Student: The target is large ribosomal subunit protein eL30 from Methanothrix thermoacetophila. Its sequence is: MINIDRALRSSIRTGKVVLGSNSSLEHGLRGDAKLIIYASDCPEHVRQKLRSLEVPVYAYQSSGRDLGAACGKPFPVAALAVIEPGDSEIMALLREIRGVANE

The starting binder is an antibody Fv: VH: QVQLVQSGAEVKKPGASVKVSCKASGYTFTDYSIHWVRQAPGQGLEWMGYIFPITGSAKYHQNFKDRVTMTRDTSISTAYMELSRLRSDDTAVYYCARGGDDRDTRAFIAYWGQGTTVTVSS VL: DIVMSQSPSSLSASVGDRVTITCKSSQSLYTSIIDKNFLAWYQQKPGKSPKLLIYWGSNRESGVPDRFSGSGSGTDFTLTISSLQPEDFATYYCQQRAQGYTFGQGTKLEIK

Backbone model:
Amino acid sequence: MINIDRALRSSIRTGKVVLGSNSSLEHGLRGDAKLIIYASDCPEHVRQKLRSLEVPVYAYQSSGRDLGAACGKPFPVAALAVIEPGDSEIMALLREIRGVANE
Amino acid sequence: QVQLVQSGAEVKKPGASVKVSCKASGYTFTDYSIHWVRQAPGQGLEWMGYIFPITGSAKYHQNFKDRVTMTRDTSISTAYMELSRLRSDDTAVYYCARGGDDRDTRAFIAYWGQGTTVTVSS
Amino acid sequence: DIVMSQSPSSLSASVGDRVTITCKSSQSLYTSIIDKNFLAWYQQKPGKSPKLLIYWGSNRESGVPDRFSGSGSGTDFTLTISSLQPEDFATYYCQQRAQGYTFGQGTKLEIK
């Protein structure tokens, strides 16, 4: 079990994380995103686009406001992409996830 | 160097199942998707789906969705493709494959296994 | 699915010839998000696995000779071999990944 908020802050400090739905899509299409995280209130049409990428996706259990706060931002974050995890254990999150057959 | 080594040829009867293995070496297995592509004799390439080894989740082409299962065992860096309810037109060479090494090529299949011939005949 | 149509289906040529193979998609493969086309070209020799030649429409994969080039955008794409060599006799496939993964039916290039 990892503390996702702490792991996110560590990735931002020691790695590379891009914030926002459009930035996440762009990096996912380019193939340099290693993980995508989206907030519980991320619009369904955005979730569908993100899940169609060849990138593992994690559903954050709380709102974009909370995800933004976890990233140290005063604005909501609907989605983000981890490009380089750095010293973070954020990628251990994926070992706790099981996807459905046709994500 | 990246290698994908597949299990040997199989001969099956219609209605049976086949499970092809793909052992990866030369890279971190959980960092890349594994694709499965088949090719019937004298025909073109047909994409079947891919699996994320780190999560075990897979995405299948609609034509195979109800008959194919893709799995993996991360402890031995091996991916598997199982095709059930085999028909004679499932006779093909089955390939596992991986995207390229860097950012630009990672989005495209670049490394291929040697292929596994599956023959379905009565 | 996006349908990928290659032309010609087969082609006879001599060493030294300039060869052009075309690929047409039923939908645009261009994305403005990253300003790229989701198109690749593969070479396959009998009994061998496919080999990636061109990605993102025009980028040459490492180790692929300069005589191979890809061009085009949107729905129309071309693979050109500027001076055919004996080792180039093979089947060539285009492949889209804009929506799923679809290969063209192939173009068989034979020695004249």
């Amino acid at each position: 079990m990892i503390n996702i908020d702490r792991a996110l802050r560590s990735s931002i400090r020691t790695g590379k994380v891009v914030l926002g739905s459009n930035s996440s899509l762009e990096h996912g299409l380019r193939g340099d995103a290693k993980l995508i995280i989206y907030a519980s209130d991320c619009p369904e049409h955005v979730r569908q686009k993100l899940r169609s990428l060849e990138v593992p996706v994690y559903a954050y259990q709380s709102s974009g406001r909370d995800l933004g706060a976890a990233c140290g931002k005063p604005f909501p974050v609907a989605a983000l992409a981890v490009i380089e995890p750095g010293d973070s254990e954020i990628m251990a999150l994926l070992r706790e996830i099981r996807g459905v057959a046709n994500e | 160097q990246v290698q994908l080594v597949q299990s040997g040829a199989e001969v099956k009867k219609p209605g049976a199942s086949v499970k092809v293995s793909c052992k990866a070496s030369g890279y971190t297995f959980t960092d890349y998707s594994i694709h499965w592509v088949r090719q019937a004799p004298g025909q073109g390439l047909e994409w079947m789906g891919y699996i994320f080894p780190i999560t075990g989740s897979a995405k299948y082409h609609q034509n195979f969705k109800d008959r194919v299962t893709m799995t993996r065992d991360t402890s031995i860096s091996t991916a598997y493709m199982e095709l059930s309810r085999l028909r004679s037109d499932d006779t093909a060479v089955y390939y596992c494959a991986r995207g390229g090494d860097d950012r630009d090529t990672r989005a495209f299949i670049a490394y291929w296994g040697q292929g596994t011939t599956v023959t379905v005949s009565s | 699915d996006i349908v990928m149509s290659q032309s010609p289906s087969s082609l006879s040529a001599s060493v030294g010839d300039r060869v052009t193979i075309t690929c047409k998609s039923s939908q645009s493969l261009y994305t403005s998000i990253i300003d790229k086309n989701f198109l690749a070209w593969y070479q396959q020799k009998p009994g061998k696995s496919p080999k990636l030649l061109i990605y993102w429409g025009s980028n040459r994969e490492s180790g692929v000779p300069d005589r191979f080039s890809g061009s085009g955008s949107g729905t129309d794409f071309t693979l050109t071999i500027s001076s055919l060599q004996p080792e180039d006799f093979a089947t060539y496939y285009c492949q889209q990944r804009a929506q799923g993964y679809t290969f063209g039916q192939g173009t068989k290039l034979e020695i004249k």

Where does it sit on the target?

Tutor: Across a patch of helices and loops. All structures and binding effects here are computed, not measured. H: and L: mark the binder's heavy and light chains, target residues have no prefix, and numbering is sequential along each chain.

The target's loop residue E54 hydrogen-bonds with H:S33, H:H35 and L:Y101, with H:Y50 and H:F52 against it. H:I54 and H:T55 rest on helical L94, and H:R103 forms a salt bridge with D32. CDR-L1 covers the helix bearing E26, L29 and R30.

Student: What does H:Y50->H + H:S57->D + L:I33->V do?

Tutor: It is predicted to destabilize the complex. In CDR-H2, H:H50 hydrogen-bonds to E54 where tyrosine lay against it, and H:D57 turns a marginal contact into a salt bridge with R98. In CDR-L1, L:V33 keeps E26 and L29 and adds L25. However, H:S33 loses its close fit with E54, so the new polar bonds may not repay the altered packing.

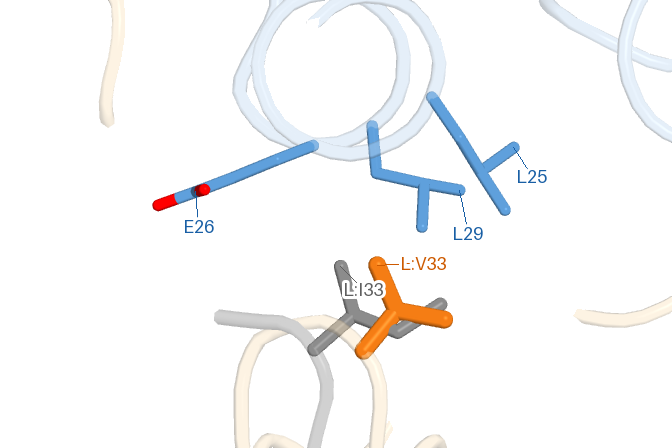
L:I33->V beside L25, E26 and L29, with the old side chain gray, the new one orange and target residues blue. Dashes in these pictures mark polar contacts in a single prediction; the text goes by what most predictions agree on, which may be fewer bonds.

Student: And H:Y50->H + H:A58->I + H:K59->N?

Tutor: Predicted affinity decreases relative to the start. The binder shifts, and H:58 and H:59, previously at the fringe, hydrogen-bond to R51, the former through its backbone. Meanwhile H:H50 only grazes E54, and H:S33 no longer nestles against it. Gaining R51 may come at the expense of E54.

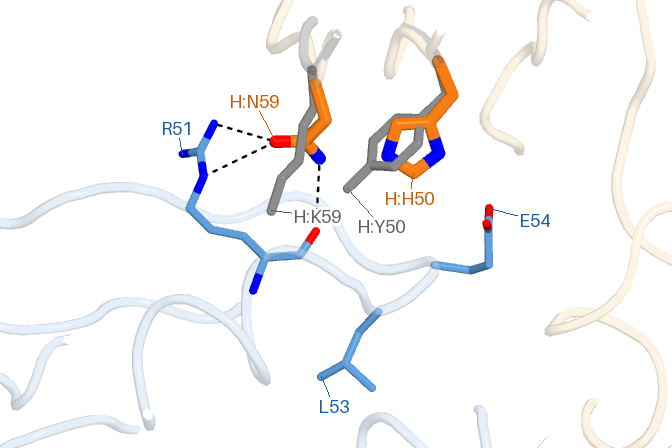
H:K59->N and H:Y50->H near R51, L53 and E54, with the old binder laid onto the new pose.

Student: What about H:I54->W + H:A58->Y + H:R103->W?

Tutor: This mutant is predicted to be strongly deleterious. It has no reliable placement, so its contacts are unknown. Tryptophan cannot reproduce the salt bridge from H:R103 in CDR-H3 to D32, and large rings might crowd CDR-H2 near L94, but the blame cannot be divided.

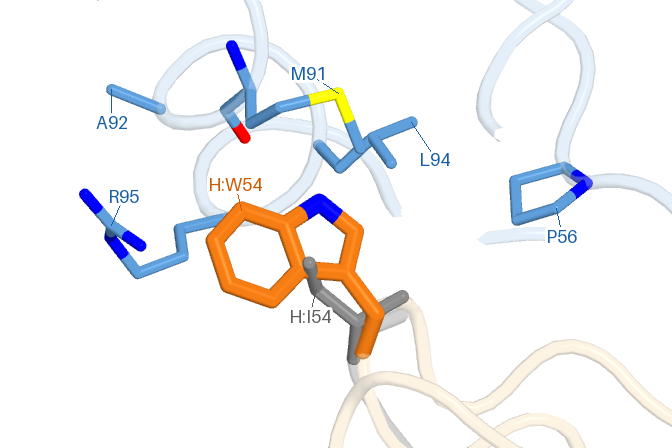
H:I54->W near P56, M91, A92, L94 and R95, with the mutant laid onto the earlier pose.

Student: How does H:S33->N + H:T55->V + L:F38->Y fare?

Tutor: The modelled interaction gets weaker. H:N33 in CDR-H1 keeps serine's contacts with E54 and also bonds to its backbone. H:V55 adds P56 to its L94 contact, and L:Y38 stays against L29 while gaining a hydrogen bond to its backbone. These apparent gains leave the result unexplained.

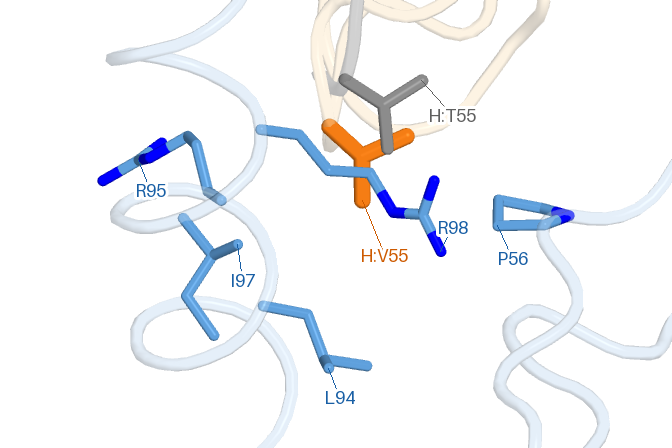
H:T55->V with P56, L94, R95, I97 and R98.

Student: What happens with H:S33->Y + L:T31->D + L:F38->H?

Tutor: Predicted affinity decreases sharply, and no dependable binding mode emerges. The small H:S33 bonds directly to E54, where tyrosine may not fit. The light-chain replacements also put more polar groups near the hydrophobic L29, which could add to the cost.

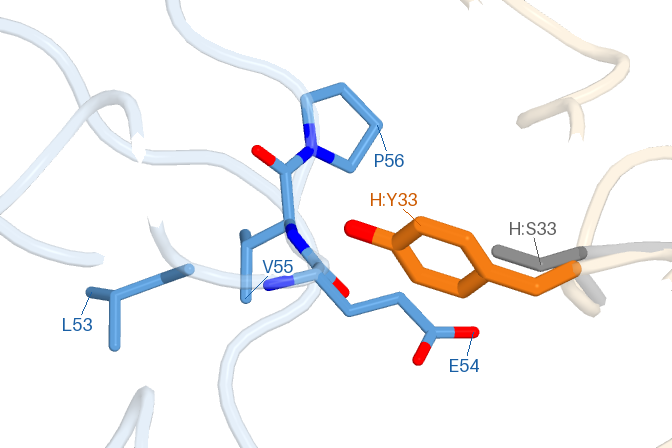
H:S33->Y near L53, E54, V55 and P56, with the mutant laid onto the earlier pose.

Student: And H:T55->V + L:I34->Y + L:F38->V?

Tutor: The predicted effect is strongly negative, with the binder's position left uncertain. Originally H:T55 touches L94, L:I34 lies across E26, L29 and R30, and L:F38 covers L29. Enlarging one CDR-L1 side chain while shrinking the other may spoil the fit to that helix.

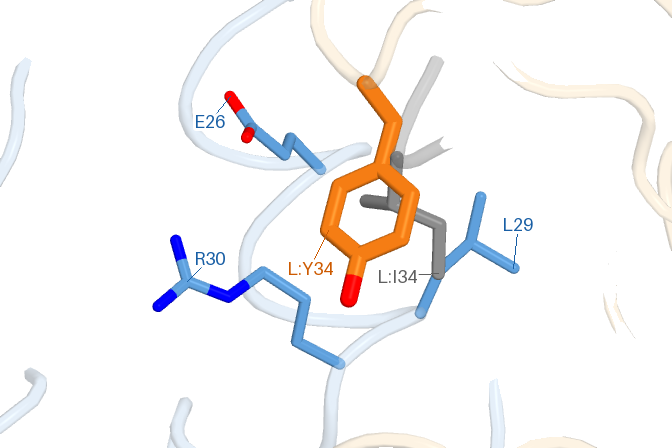
L:I34->Y with E26, L29 and R30.

Student: What of H:S57->F + L:T31->M + L:I33->L?

Tutor: The modelled interaction gets much weaker. H:F57 reaches P56, but H:F52 loses E54 and V55. L:L33 meets N22 and L25 instead of E26 and L29, L:I34 also loses L29, and L:M31 finds no lasting partner. The mutant seems to trade central contacts for peripheral ones.

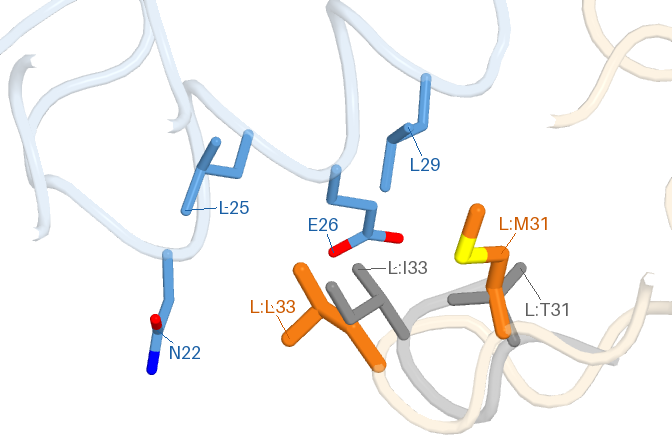
L:I33->L and L:T31->M with N22, L25, E26 and L29.

Student: How about H:Y50->H + L:I33->M + L:K36->Q?

Tutor: It is predicted to be deleterious. L:Q36 removes a positive charge near R30, and L:M33 adds L25. But H:H50 hardly reaches E54, which also loses its hydrogen bond from H:H35 and its snug contact with H:S33. That last loss recurs in every mutant with H:H50, suggesting that tyrosine helps seat E54.

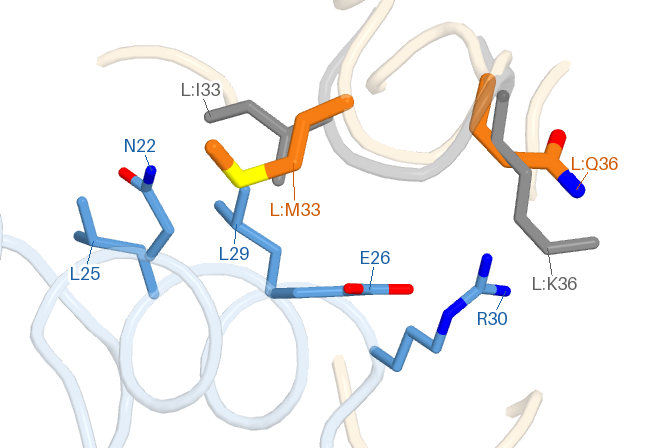
L:I33->M and L:K36->Q with N22, L25, E26, L29 and R30.

Student: What does H:R103->H + L:I34->Q + L:K36->Y give?

Tutor: It is predicted to destabilize the complex greatly. The binder docks differently: H:H103 meets K49 and S52 rather than D32, L:Y36 contacts E44 and R51, and L:Q34 has no stable contact. Removing both a salt bridge and a hydrophobic contact plausibly undoes the original orientation. The start remains the best design so far.

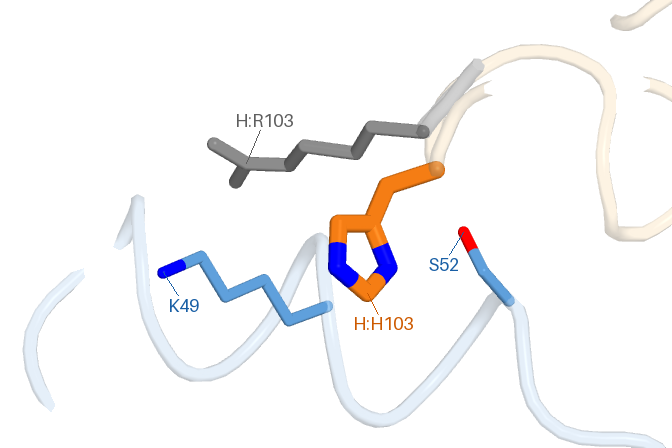
H:R103->H near K49 and S52, with the old binder laid onto the new pose.

Student: And H:S57->E + H:G99->N + L:D35->N?

Tutor: Predicted affinity increases. H:N99 in CDR-H3 hydrogen-bonds to E54, where glycine had no side chain to offer, and H:R106 gains a bond to the backbone of G31. H:E57 merely brushes R98, while L:35 still lacks a consistent partner. An extra amide donor for the E54 carboxylate is a plausible cause, though no mutant isolates it. All three replacements are carried forward in the best design so far.

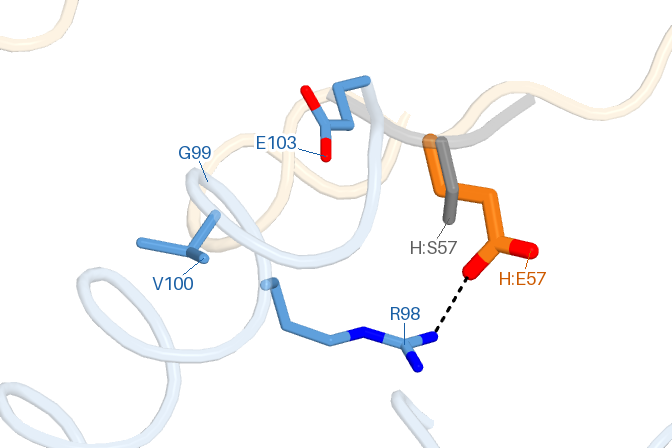
H:S57->E with R98, G99, V100 and E103.

Student: From there, what does H:D31->L + H:T55->S + L:I34->F do?

Tutor: The predicted effect is strongly negative, and the complex cannot be modelled with confidence. H:D31 only skims K34, but serine removes a methyl group from H:T55, which lies against L94 and R98. L:I34 again becomes aromatic, and a ring may be too bulky there.

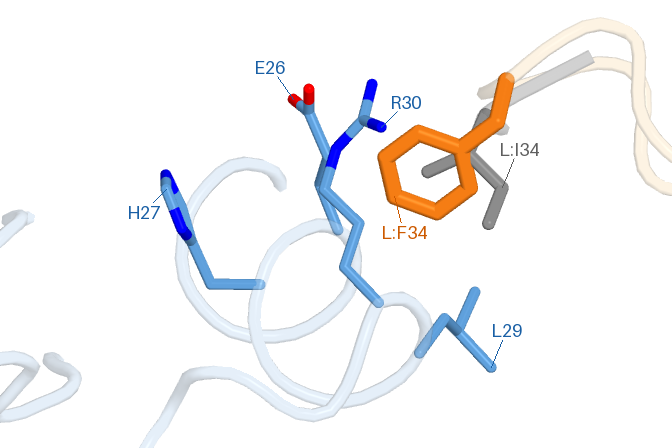
L:I34->F near E26, H27, L29 and R30, with the mutant laid onto the earlier pose.

Student: What about H:S33->H + H:H35->N + H:T55->Y?

Tutor: Predicted affinity decreases steeply, leaving no trustworthy arrangement to inspect. Both CDR-H1 hydrogen-bonding partners of E54 change together. Their substitutes can donate bonds too, but perhaps not with the same geometry. Tyrosine also adds bulk near L94 and R98.

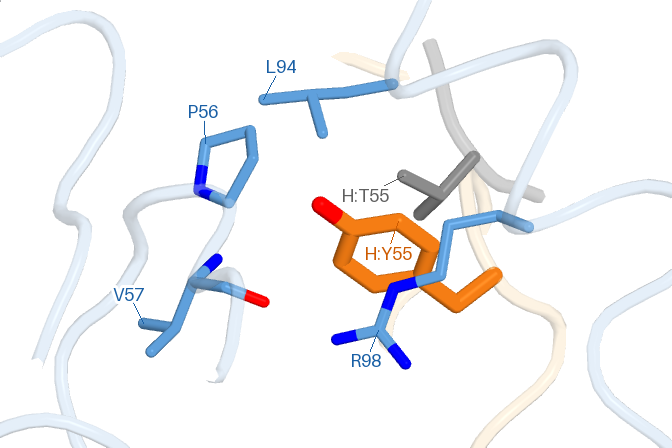
H:T55->Y with P56, V57, L94 and R98.

Student: And H:Y50->L + H:F52->Y + L:R97->Y?

Tutor: This is predicted to be highly deleterious, with no convincing docking. In the best design so far, H:Y50 flanks E54, H:F52 spans E54 to P56, and L:R97 in CDR-L3 forms a salt bridge with E54. Changing both rings and removing that charge probably leaves the glutamate poorly accommodated.

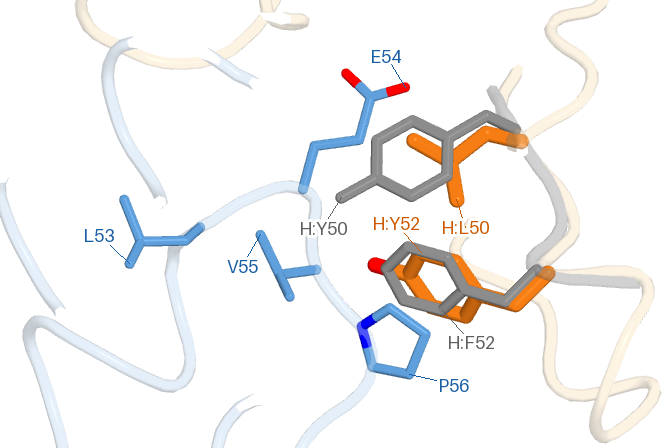
H:F52->Y and H:Y50->L near L53, E54, V55 and P56, with the mutant laid onto the earlier pose.

Student: How does H:T55->N + H:D102->R + H:T105->V fare?

Tutor: It is predicted to stabilize the complex and becomes the best design so far. H:N55 lies against L94 and R98, as threonine does. Neither CDR-H3 position touches the target consistently before or after, and H:R106 loses its hydrogen bond to G31. The contacts do not explain the gain; an effect on loop shape or overall charge is only a guess.

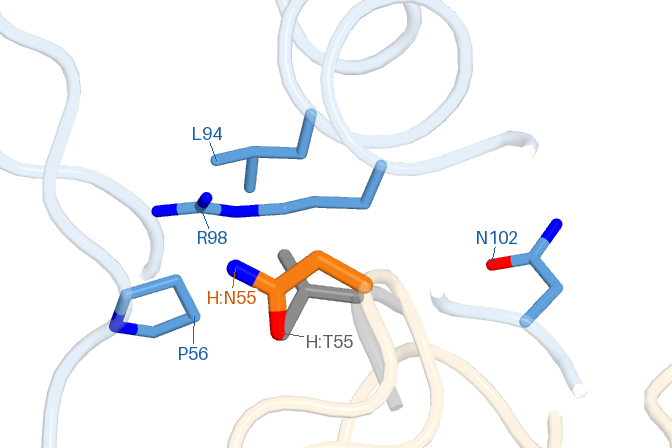
H:T55->N with P56, L94, R98 and N102.

Student: What happens with H:Y50->N + H:F52->I + H:I54->F?

Tutor: The modelled interaction gets far weaker. H:N50 hydrogen-bonds to E54, H:I52 still spans E54 to P56, and H:F54 adds R95 to P56, M91 and L94. Yet H:S33 and H:H35 both lose their bonds to E54. The original rings may hold the glutamate where those donors can reach it.

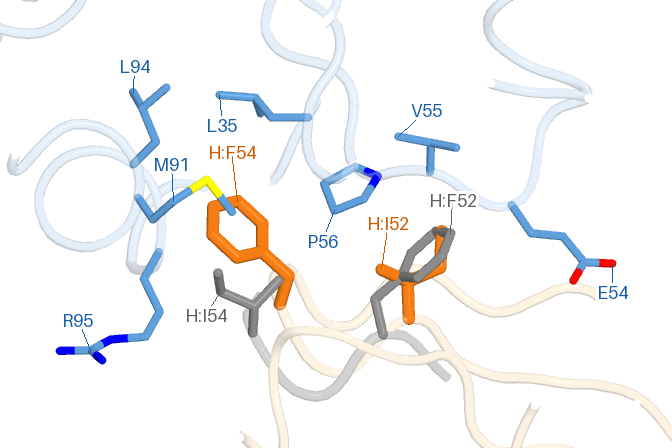
H:I54->F and H:F52->I with L35, E54, V55, P56, M91, L94 and R95.

Student: Which design is best overall?

Tutor: The one carrying H:T55->N + H:S57->E + H:G99->N + H:D102->R + H:T105->V + L:D35->N. Its predicted affinity is much higher than the start's, and its interface is modelled confidently. Its sequence is: VH: QVQLVQSGAEVKKPGASVKVSCKASGYTFTDYSIHWVRQAPGQGLEWMGYIFPINGEAKYHQNFKDRVTMTRDTSISTAYMELSRLRSDDTAVYYCARNGDRRDVRAFIAYWGQGTTVTVSS VL: DIVMSQSPSSLSASVGDRVTITCKSSQSLYTSIINKNFLAWYQQKPGKSPKLLIYWGSNRESGVPDRFSGSGSGTDFTLTISSLQPEDFATYYCQQRAQGYTFGQGTKLEIK

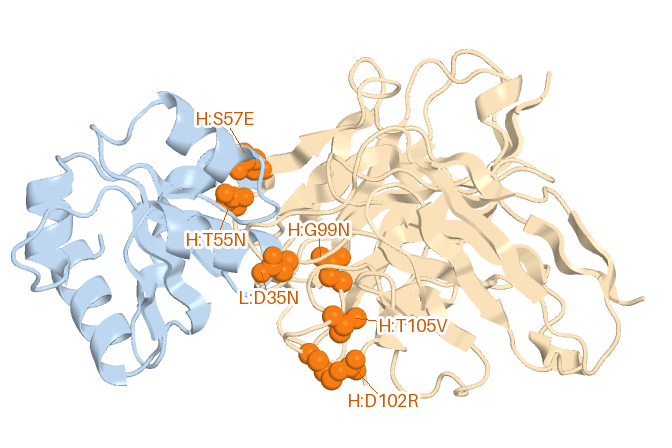
The final complex, with the target pale blue, the binder pale orange and side chains that differ from the start as orange spheres.

Student: So what does this target want from a binder?

Tutor: The predictions favor surrounding E54 with hydrogen-bond donors, namely H:S33, H:H35, H:N99 and L:Y101, flanked by aromatic H:Y50 and H:F52. They favor branched hydrophobic L:I33 and L:I34, with the ring of L:F38, on the helix around L29. Near L94, they favor aliphatic H:I54 and a modest polar side chain such as H:N55, while D32 is matched by positive H:R103.

They disfavor combinations that put large rings at H:33, H:54, H:55 or L:34, replace H:Y50, or remove the charge of H:R103. Because the replacements come in groups, these preferences are inferences. The broad pattern is that predicted gains preserve the existing partners of E54, and new contacts elsewhere do not appear to make up for disturbing them.